The binder covered a patch on an Actinomycetes quercetin dioxygenase-like cupin family protein where a strand near the N-terminus meets proline-containing loops, including a long stretch near the C-terminus. All structures and outcomes described here were computed, and none was measured.

The target sequence was: MRVTETPNAVMTTYASPTQGSQELSVWRVEMKATAQGPVHVVDSEQVWTGLSGHARISLGTEELELKAGEALVLPAGVERQVTATEDFTAVVSGYGHAKVSVPGEDTDRGTPPWIS

The starting binder, a nanobody, was: ELQLVESGGGLVQAGGSLTVSCAASGSISSIFIMGWSRQAPGKERELVAEINSDGSTRYADTVKGRFTISRDNAKNTLYLQMNSLKPEDTAMYYCAAGLWFSTSDDGYDYWGQGTQVTVSG

Folding the sequences together gives this model.
């Protein structure tokens, strides 16, 4: 398993194209209470499955919540921001060649290291 | 935590060449961008060159064609090859790194202590 630390989260990659998959990546997200990820867009679908704790997810104009035992589909092309309201963990499934963009930047940032 | 340590600075004659290096250690897996900035005495710090995680590069106009930034991922080391050096290139050269989803305004979260480059003549 590969571990990537960001300012807001610890990402543990379980499966990805560099680890032998063809299409999918699966990783765990760990966020401390009060951690807030950036507003960003992904060019492909992701499924977020809650394992523990609680997060609030801004998705376009909606505010959603994710807790243990629940799953949410985050569609391609919609701005999202994840905020951990308590220590939070989830498993995310998505496209292994996903491209991520940040609003206000002219080009995408490519595929994050926890996805590829 | 990510740490950056520069080396390779020194005194060189105008028209000469020098390579400065930056060794990265610690939490390096989330680096999105790395770069070199420089600060001459009495001047503001300026970006010299940067390299993204996809290998794409950008350069300040004042160094284009003379400087080359590169990264050795196996050694976690950033390089700046400086050719055709001029006295105005004299500065402290700083290595910097920005993480994926940086929280800083300029995109760079970590800075080294710098290495001095002095171009005489």
């Amino acid at each position: 398993m590969r571990v990537t630390e960001t300012p807001n989260a610890v990402m543990t990659t379980y499966a990805s194209p560099t680890q032998g998959s063809q299409e999918l990546s699966v990783w765990r997200v760990e966020m401390k209470a009060t951690a807030q990820g950036p507003v960003h867009v992904v060019d492909s679908e992701q499924v977020w499955t809650g394992l523990s704790g609680h997060a609030r997810i801004s998705l376009g104009t909606e505010e959603l919540e994710l807790k243990a035992g629940e799953a949410l589909v985050l569609p391609a092309g919609v701005e999202r921001q994840v905020t951990a309201t308590e220590d939070f963990t989830a498993v995310v499934s998505g496209y292994g060649h996903a491209k991520v963009s940040v609003p206000g930047e002219d080009t995408d940032r490519g595929t994050p290291p926890w996805i590829s | 935590e990510l740490q950056l340590v520069e080396s390779g600075g020194g005194l060189v004659q105008a028209g000469g060449s020098l390579t400065v290096s930056c060794a990265a250690s610690g939490s390096i897996s989330s680096i999105f961008i790395m770069g070199w900035s420089r600060q001459a005495p009495g001047k503001e710090r300026e970006l010299v060159a940067e390299i993204n995680s996809d290998g794409s590069t950008r350069y300040a106009d004042t160094v284009k064609g003379r400087f080359t930034i590169s990264r050795d991922n196996a050694k976690n080391t950033l390089y700046l090859q400086m050719n055709s050096l001029k006295p105005e290139d004299t500065a402290m050269y700083y290595c910097a790194a920005g993480l994926w989803f940086s929280t800083s305004d300029d995109g760079y979260d970590y800075w080294g202590q710098g290495t001095q480059v002095t171009v005489s003549g």

Numbering runs sequentially along each chain, without an antibody scheme. In the binder's CDR1 loop, Ser27, Ser29 and Ser30 hydrogen-bonded to the target's N-terminal segment, and Phe32 lay against target Arg109. CDR3 supplied the hydrophobic Leu99, Trp100 and Phe101. This nanobody served as the best design so far until another outranked it.

The first step was W100Q, in CDR3. The tryptophan had rested along the target's loop from Arg109 to Trp114. With this substitution, the complex was predicted to form less readily. No reliable pose emerged, but glutamine probably lacked the broad, flat surface with which an indole ring covers backbone and prolines.

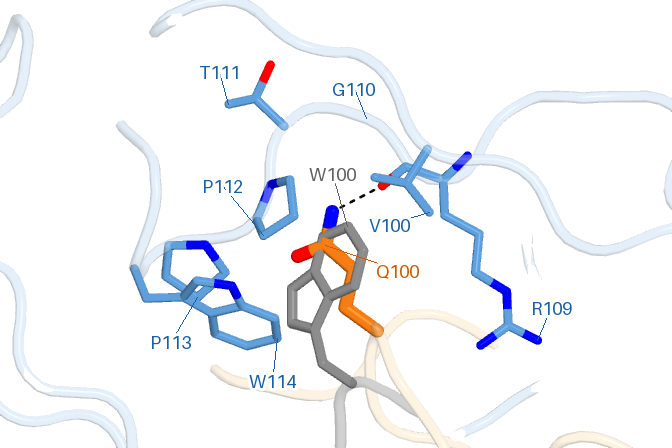
W100Q is shown beside target Val100 and Arg109 to Trp114, with the old side chain gray, the new one orange and the target's residues blue. Here and below, any dashes link polar atoms that lie close in one sampled model; the description keeps to bonds found in a majority of the models.

The next step combined S29D and W100N. Ser29 had hydrogen-bonded to the backbone of target Val3, while Trp100 had covered the C-terminal loop. In modelled binding, the pair was inferior to the starting design. The variant could not be placed with confidence. Losing the indole may have sufficed, though neither substitution was tested alone.

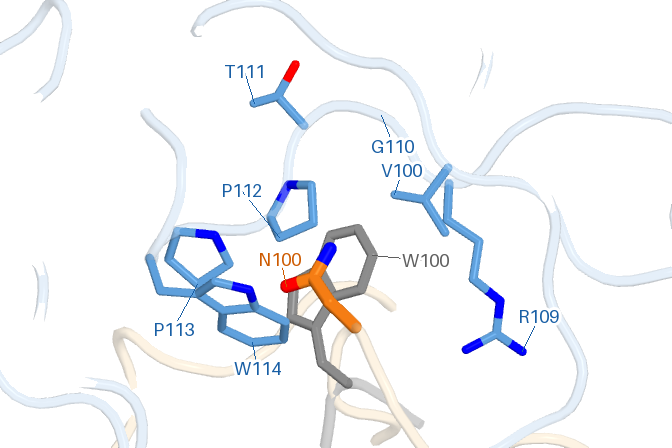
W100N is shown with target Val100 and Arg109 to Trp114.

F32P replaced the CDR1 ring that lay against target Arg109. The predicted result was a loss of binding. The new contacts were uncertain, but proline removes the aromatic face that suits an arginine and also restricts the backbone, and either could have mattered.

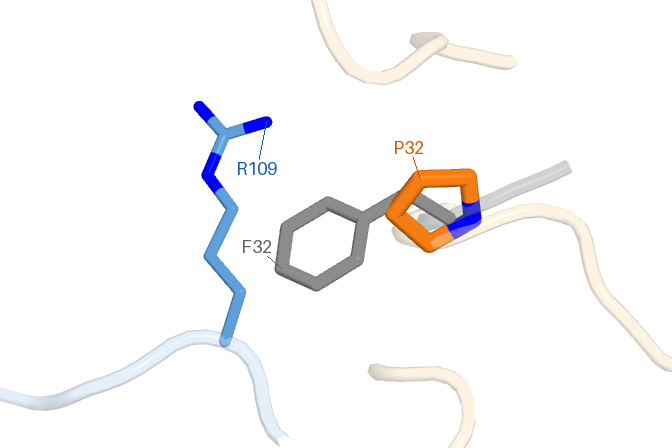
F32P is laid onto the earlier design's pose beside target Arg109.

W100N and F101Q changed neighbouring CDR3 aromatics. Trp100 had lain along the C-terminal loop, and Phe101 against target Pro38, His40, Val100 and Trp114. Per the model, the pair probably lowered affinity. No convincing arrangement was found. Polar amides seemed poor partners for this largely nonpolar surface, although their effects could not be separated.

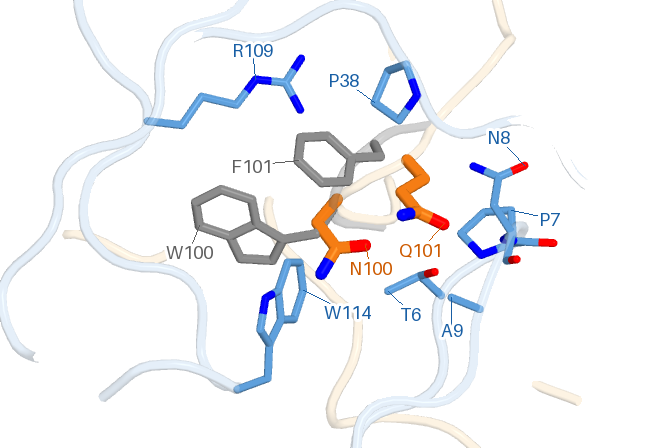
W100N and F101Q are laid onto the earlier design's pose near target Pro7, Asn8, Pro38, Arg109 and Trp114.

W100A came with T103L, changing both the loop-covering tryptophan and a CDR3 threonine that only grazed target Pro7. This complex was expected to form less readily. Its geometry was unresolved, but whatever leucine offered apparently did not make up for trimming the indole to a methyl group.

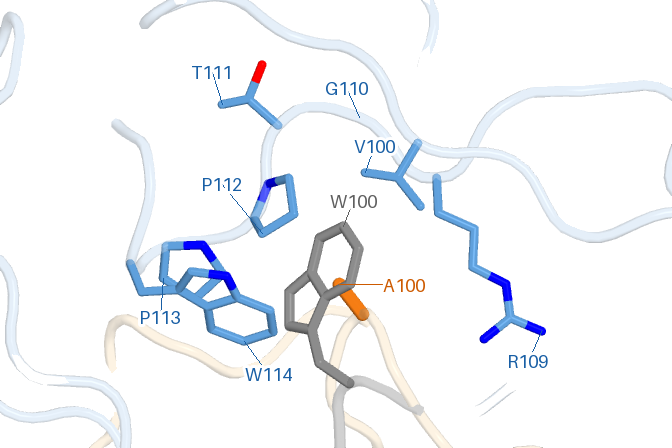
W100A is shown with target Val100 and Arg109 to Trp114.

S30M changed the CDR1 serine that hydrogen-bonded to the backbone of target Glu5. For predicted binding, it left the nanobody inferior to the best design so far, still the starting one. No dependable pose resulted. Methionine has no hydroxyl and may have been too long for a position so close to the strand.

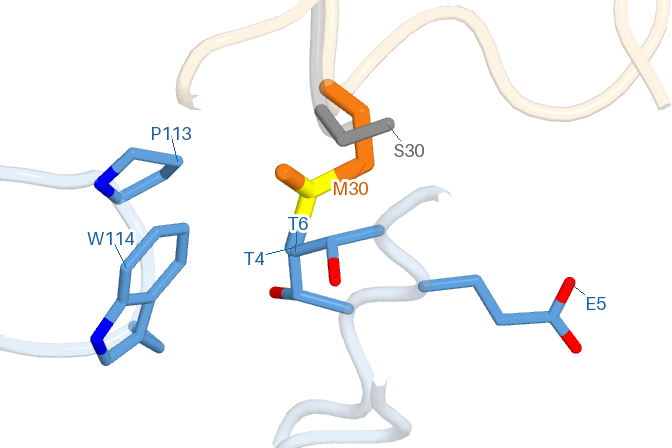
S30M is shown near target Thr4 to Thr6, Pro113 and Trp114.

L99G removed the CDR3 side chain that leaned on target Pro7. The computed result was weaker binding. The binder's placement became uncertain, perhaps because glycine both gave up nonpolar contact and loosened the backbone next to Trp100.

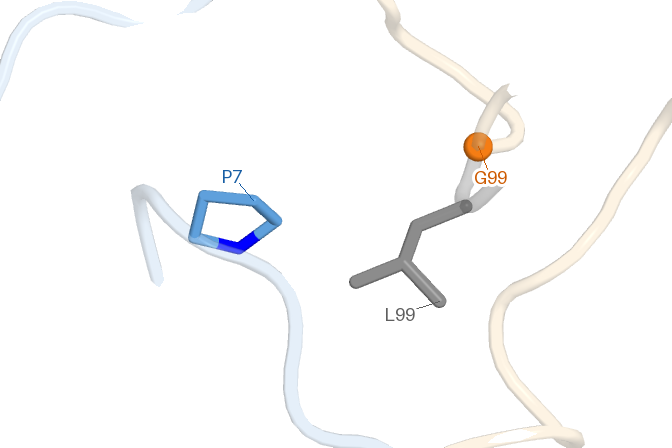
L99G is shown beside target Pro7.

S30F and F101I altered the serine bonded to target Glu5 and the ring lying by target Pro38, His40, Val100 and Trp114. According to the model, affinity probably fell. Without a trustworthy pose, neither substitution could be singled out, though crowding at position 30 would fit the methionine result.

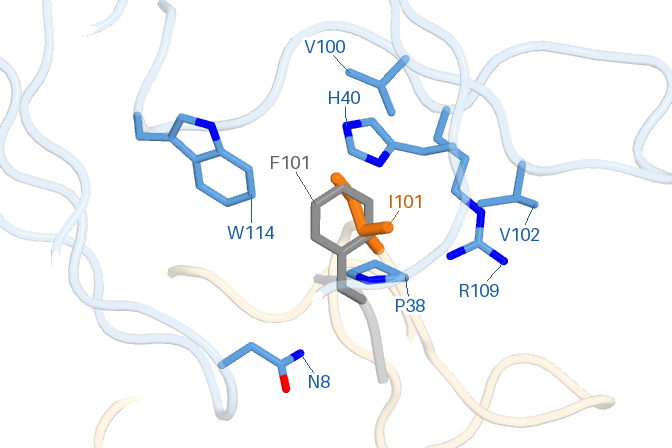
F101I is shown among target Asn8, Pro38, His40, Val100 and Trp114.

S30Y and W100M changed the residues that held the target's Glu5 backbone and C-terminal loop, respectively. The complex was predicted to assemble less readily. Its contacts could not be established. Tyrosine may have crowded the strand, and flexible methionine, though hydrophobic, may have been a poor stand-in for a rigid ring.

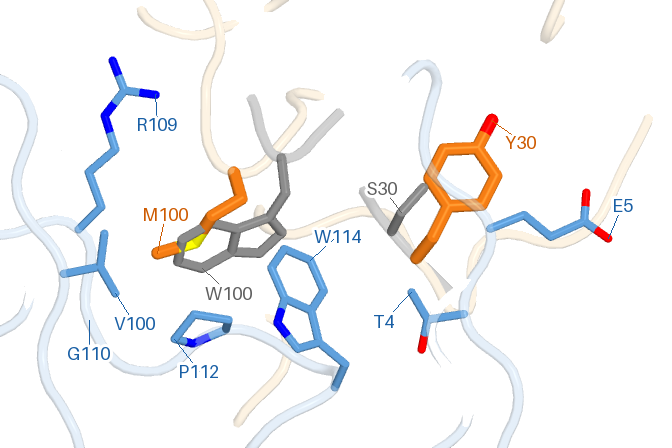
W100M and S30Y are shown with target Thr4, Glu5, Arg109, Pro112 and Trp114.

S56R changed a CDR2 serine that had no lasting contact with the target. In predicted binding it was superior to the start, and it became the best design so far. Arg56 hydrogen-bonded to target Thr107 and the backbone of Asp108, while the binder's Phe101 backbone gained a hydrogen bond to target Asn8. Arginine's length probably let it bridge a gap that serine could not.

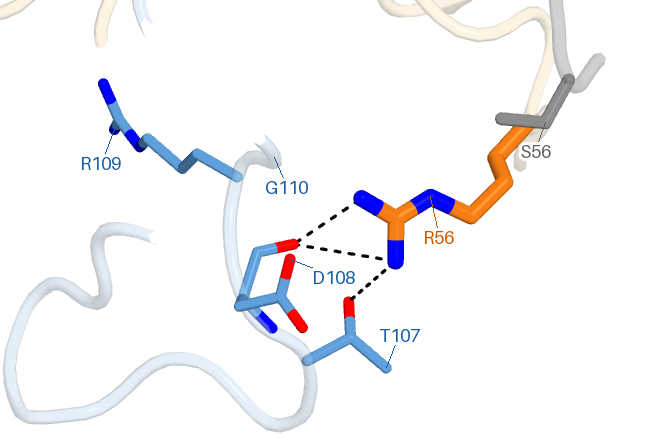
S56R is shown with target Thr107 to Gly110.

With Arg56 carried forward, F101W and S102E followed. Phe101 had held its Asn8 bond and its place by target Pro38, His40, Val100 and Trp114, whereas Ser102 had merely brushed target Pro7. The result was essentially no change in predicted binding, and the pair was not kept. Trp101 lay against target Thr6 and Pro7 instead, and Glu102 skimmed Pro7 and Arg109. The binder's Asp54 and Arg56 formed salt bridges with target Lys99 and Asp108, respectively, though Asp54 also neared the like-charged Asp108. Binder Ser30, Arg56 and Leu99 lost their respective contacts with Glu5, Thr107 and Pro7. Gains and losses plausibly cancelled.

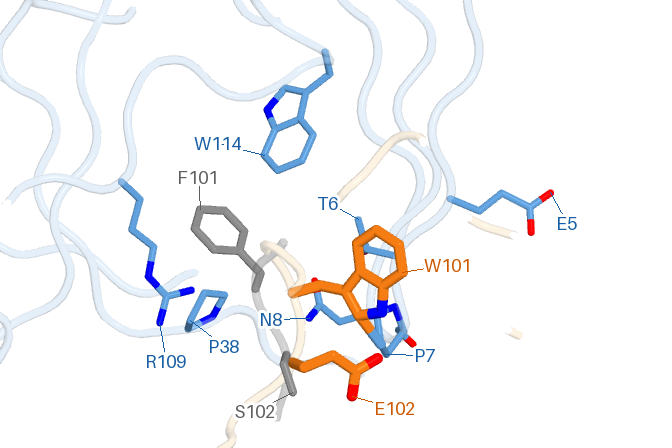
F101W and S102E are shown near target Glu5 to Asn8, Pro38, Arg109 and Trp114.

N52Q lengthened a CDR2 side chain that made no persistent target contact. Per the model, it probably did not alter affinity, and Asn52 stayed. Glutamine made no regular contact either, which likely explained the indifference.

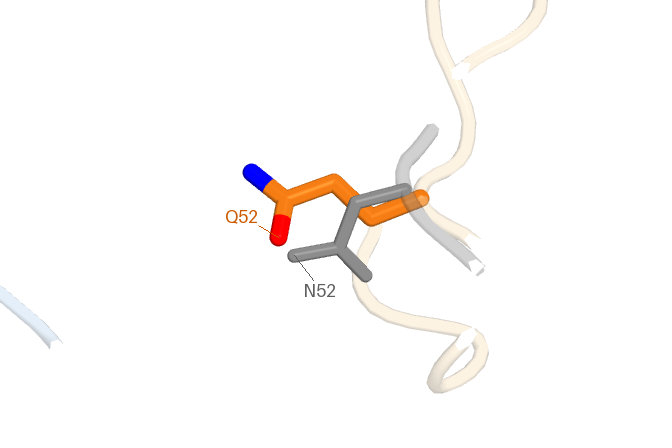
N52Q is shown with no target residue close enough to draw.

R56G removed the side chain bonded to target Thr107 and the Asp108 backbone. The complex was expected to form less readily, so Arg56 remained. Glycine, like the original serine, did not engage the target, supporting the idea that reach mattered here.

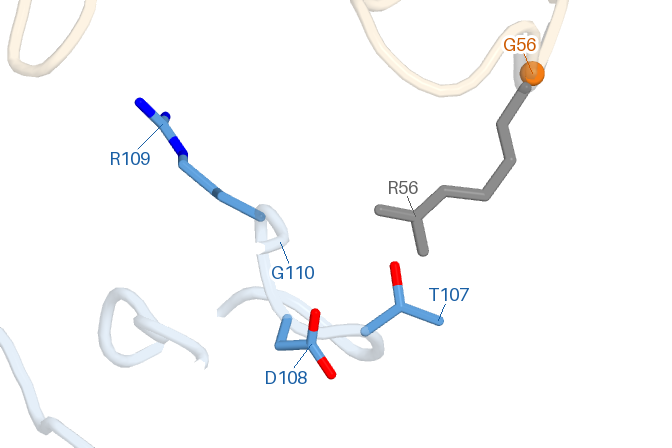
R56G is shown with target Thr107 to Gly110.

F32W and F101G came together. Phe32 had lain on target Arg109, and Phe101 had touched target Pro38, His40, Val100 and Trp114 while bonding to Asn8. In modelled binding the variant was superior to the best design so far, and both substitutions were kept. Trp32 still lay on Arg109, and Gly101 retained the Asn8 bond, which needs only backbone. Binder Trp100 now reached target Val100, Ser30 touched target Thr6, and Arg56 exchanged its Thr107 bond for a salt bridge with Asp108. The larger ring may have covered the arginine better, or glycine may have let Trp100 settle in, but neither was tested alone.

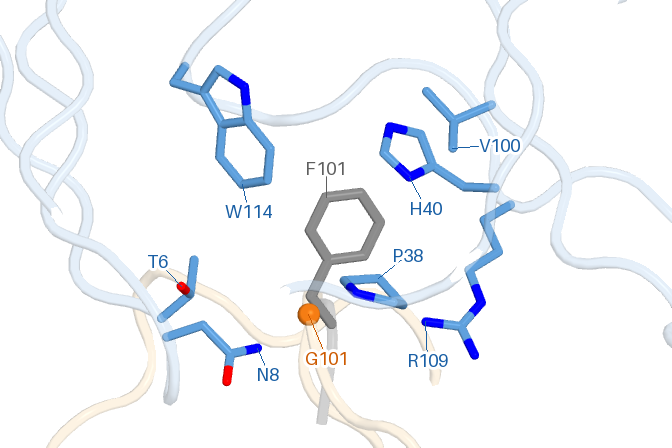
F101G is shown among target Asn8, Pro38, His40, Val100 and Trp114.

L99W enlarged the residue resting on target Pro7. The predicted result was a large loss of binding, and leucine stayed. No credible pose was obtained. Together with the glycine result, this suggested a position that needed a medium-sized side chain and had no room for an indole.

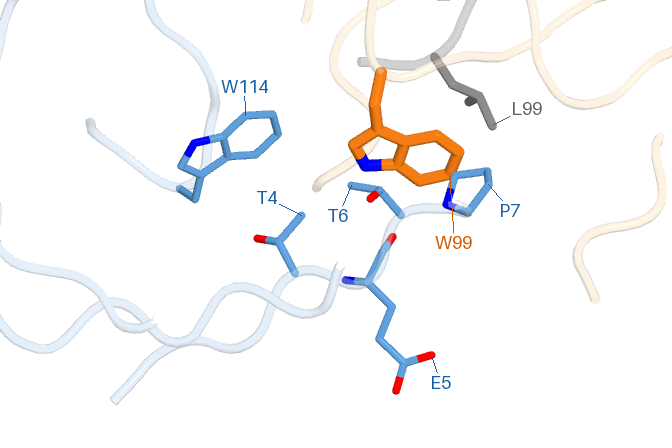
L99W is shown near target Thr4 to Pro7 and Trp114.

G107R changed a CDR3 glycine that had only glancing contact with target Arg109. By the model's estimate, it probably boosted affinity, and it was kept. Arg107 formed a salt bridge with target Glu105, and binder Thr103 gained contact with target Gly37. Pairing a long, positive side chain with that carboxylate was the likely benefit.

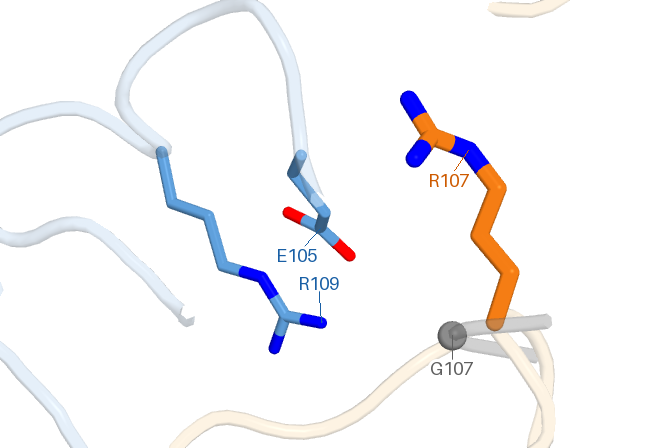
G107R is shown with target Glu105 and Arg109.

The best design overall carried F32W, S56R, F101G and G107R. It was predicted to bind far better than the start, through a confidently modelled interface.

Its sequence was: ELQLVESGGGLVQAGGSLTVSCAASGSISSIWIMGWSRQAPGKERELVAEINSDGRTRYADTVKGRFTISRDNAKNTLYLQMNSLKPEDTAMYYCAAGLWGSTSDDRYDYWGQGTQVTVSG

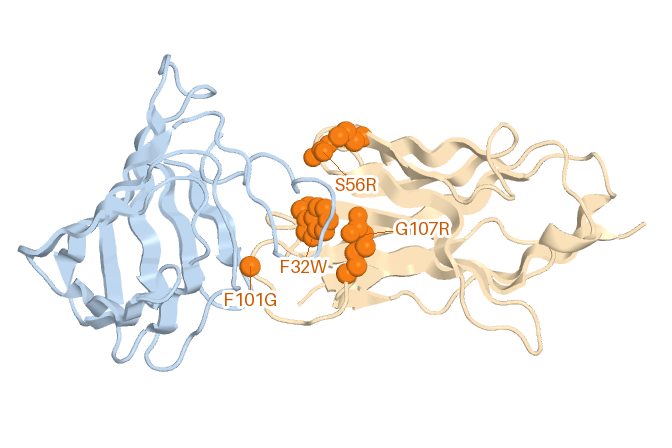
The whole final complex is shown with the target pale blue, the binder pale orange and the side chains that differ from the start as orange spheres.

Against this target, the predictions favored a core of tryptophan at binder position 100, spread along the C-terminal loop, with leucine at 99 against target Pro7. They also favored a small hydrogen-bonding serine at 30 beside the strand and an aromatic ring at 32 against target Arg109. Position 101 could bond to target Asn8 through its backbone, so glycine served there, at least alongside Trp32. Around this core, arginines at 56 and 107 suited the target's acidic Asp108 and Glu105. The predictions disfavored bulk at 30, proline at 32, glycine at 56, glycine or especially tryptophan at 99, and every variant that gave up Trp100.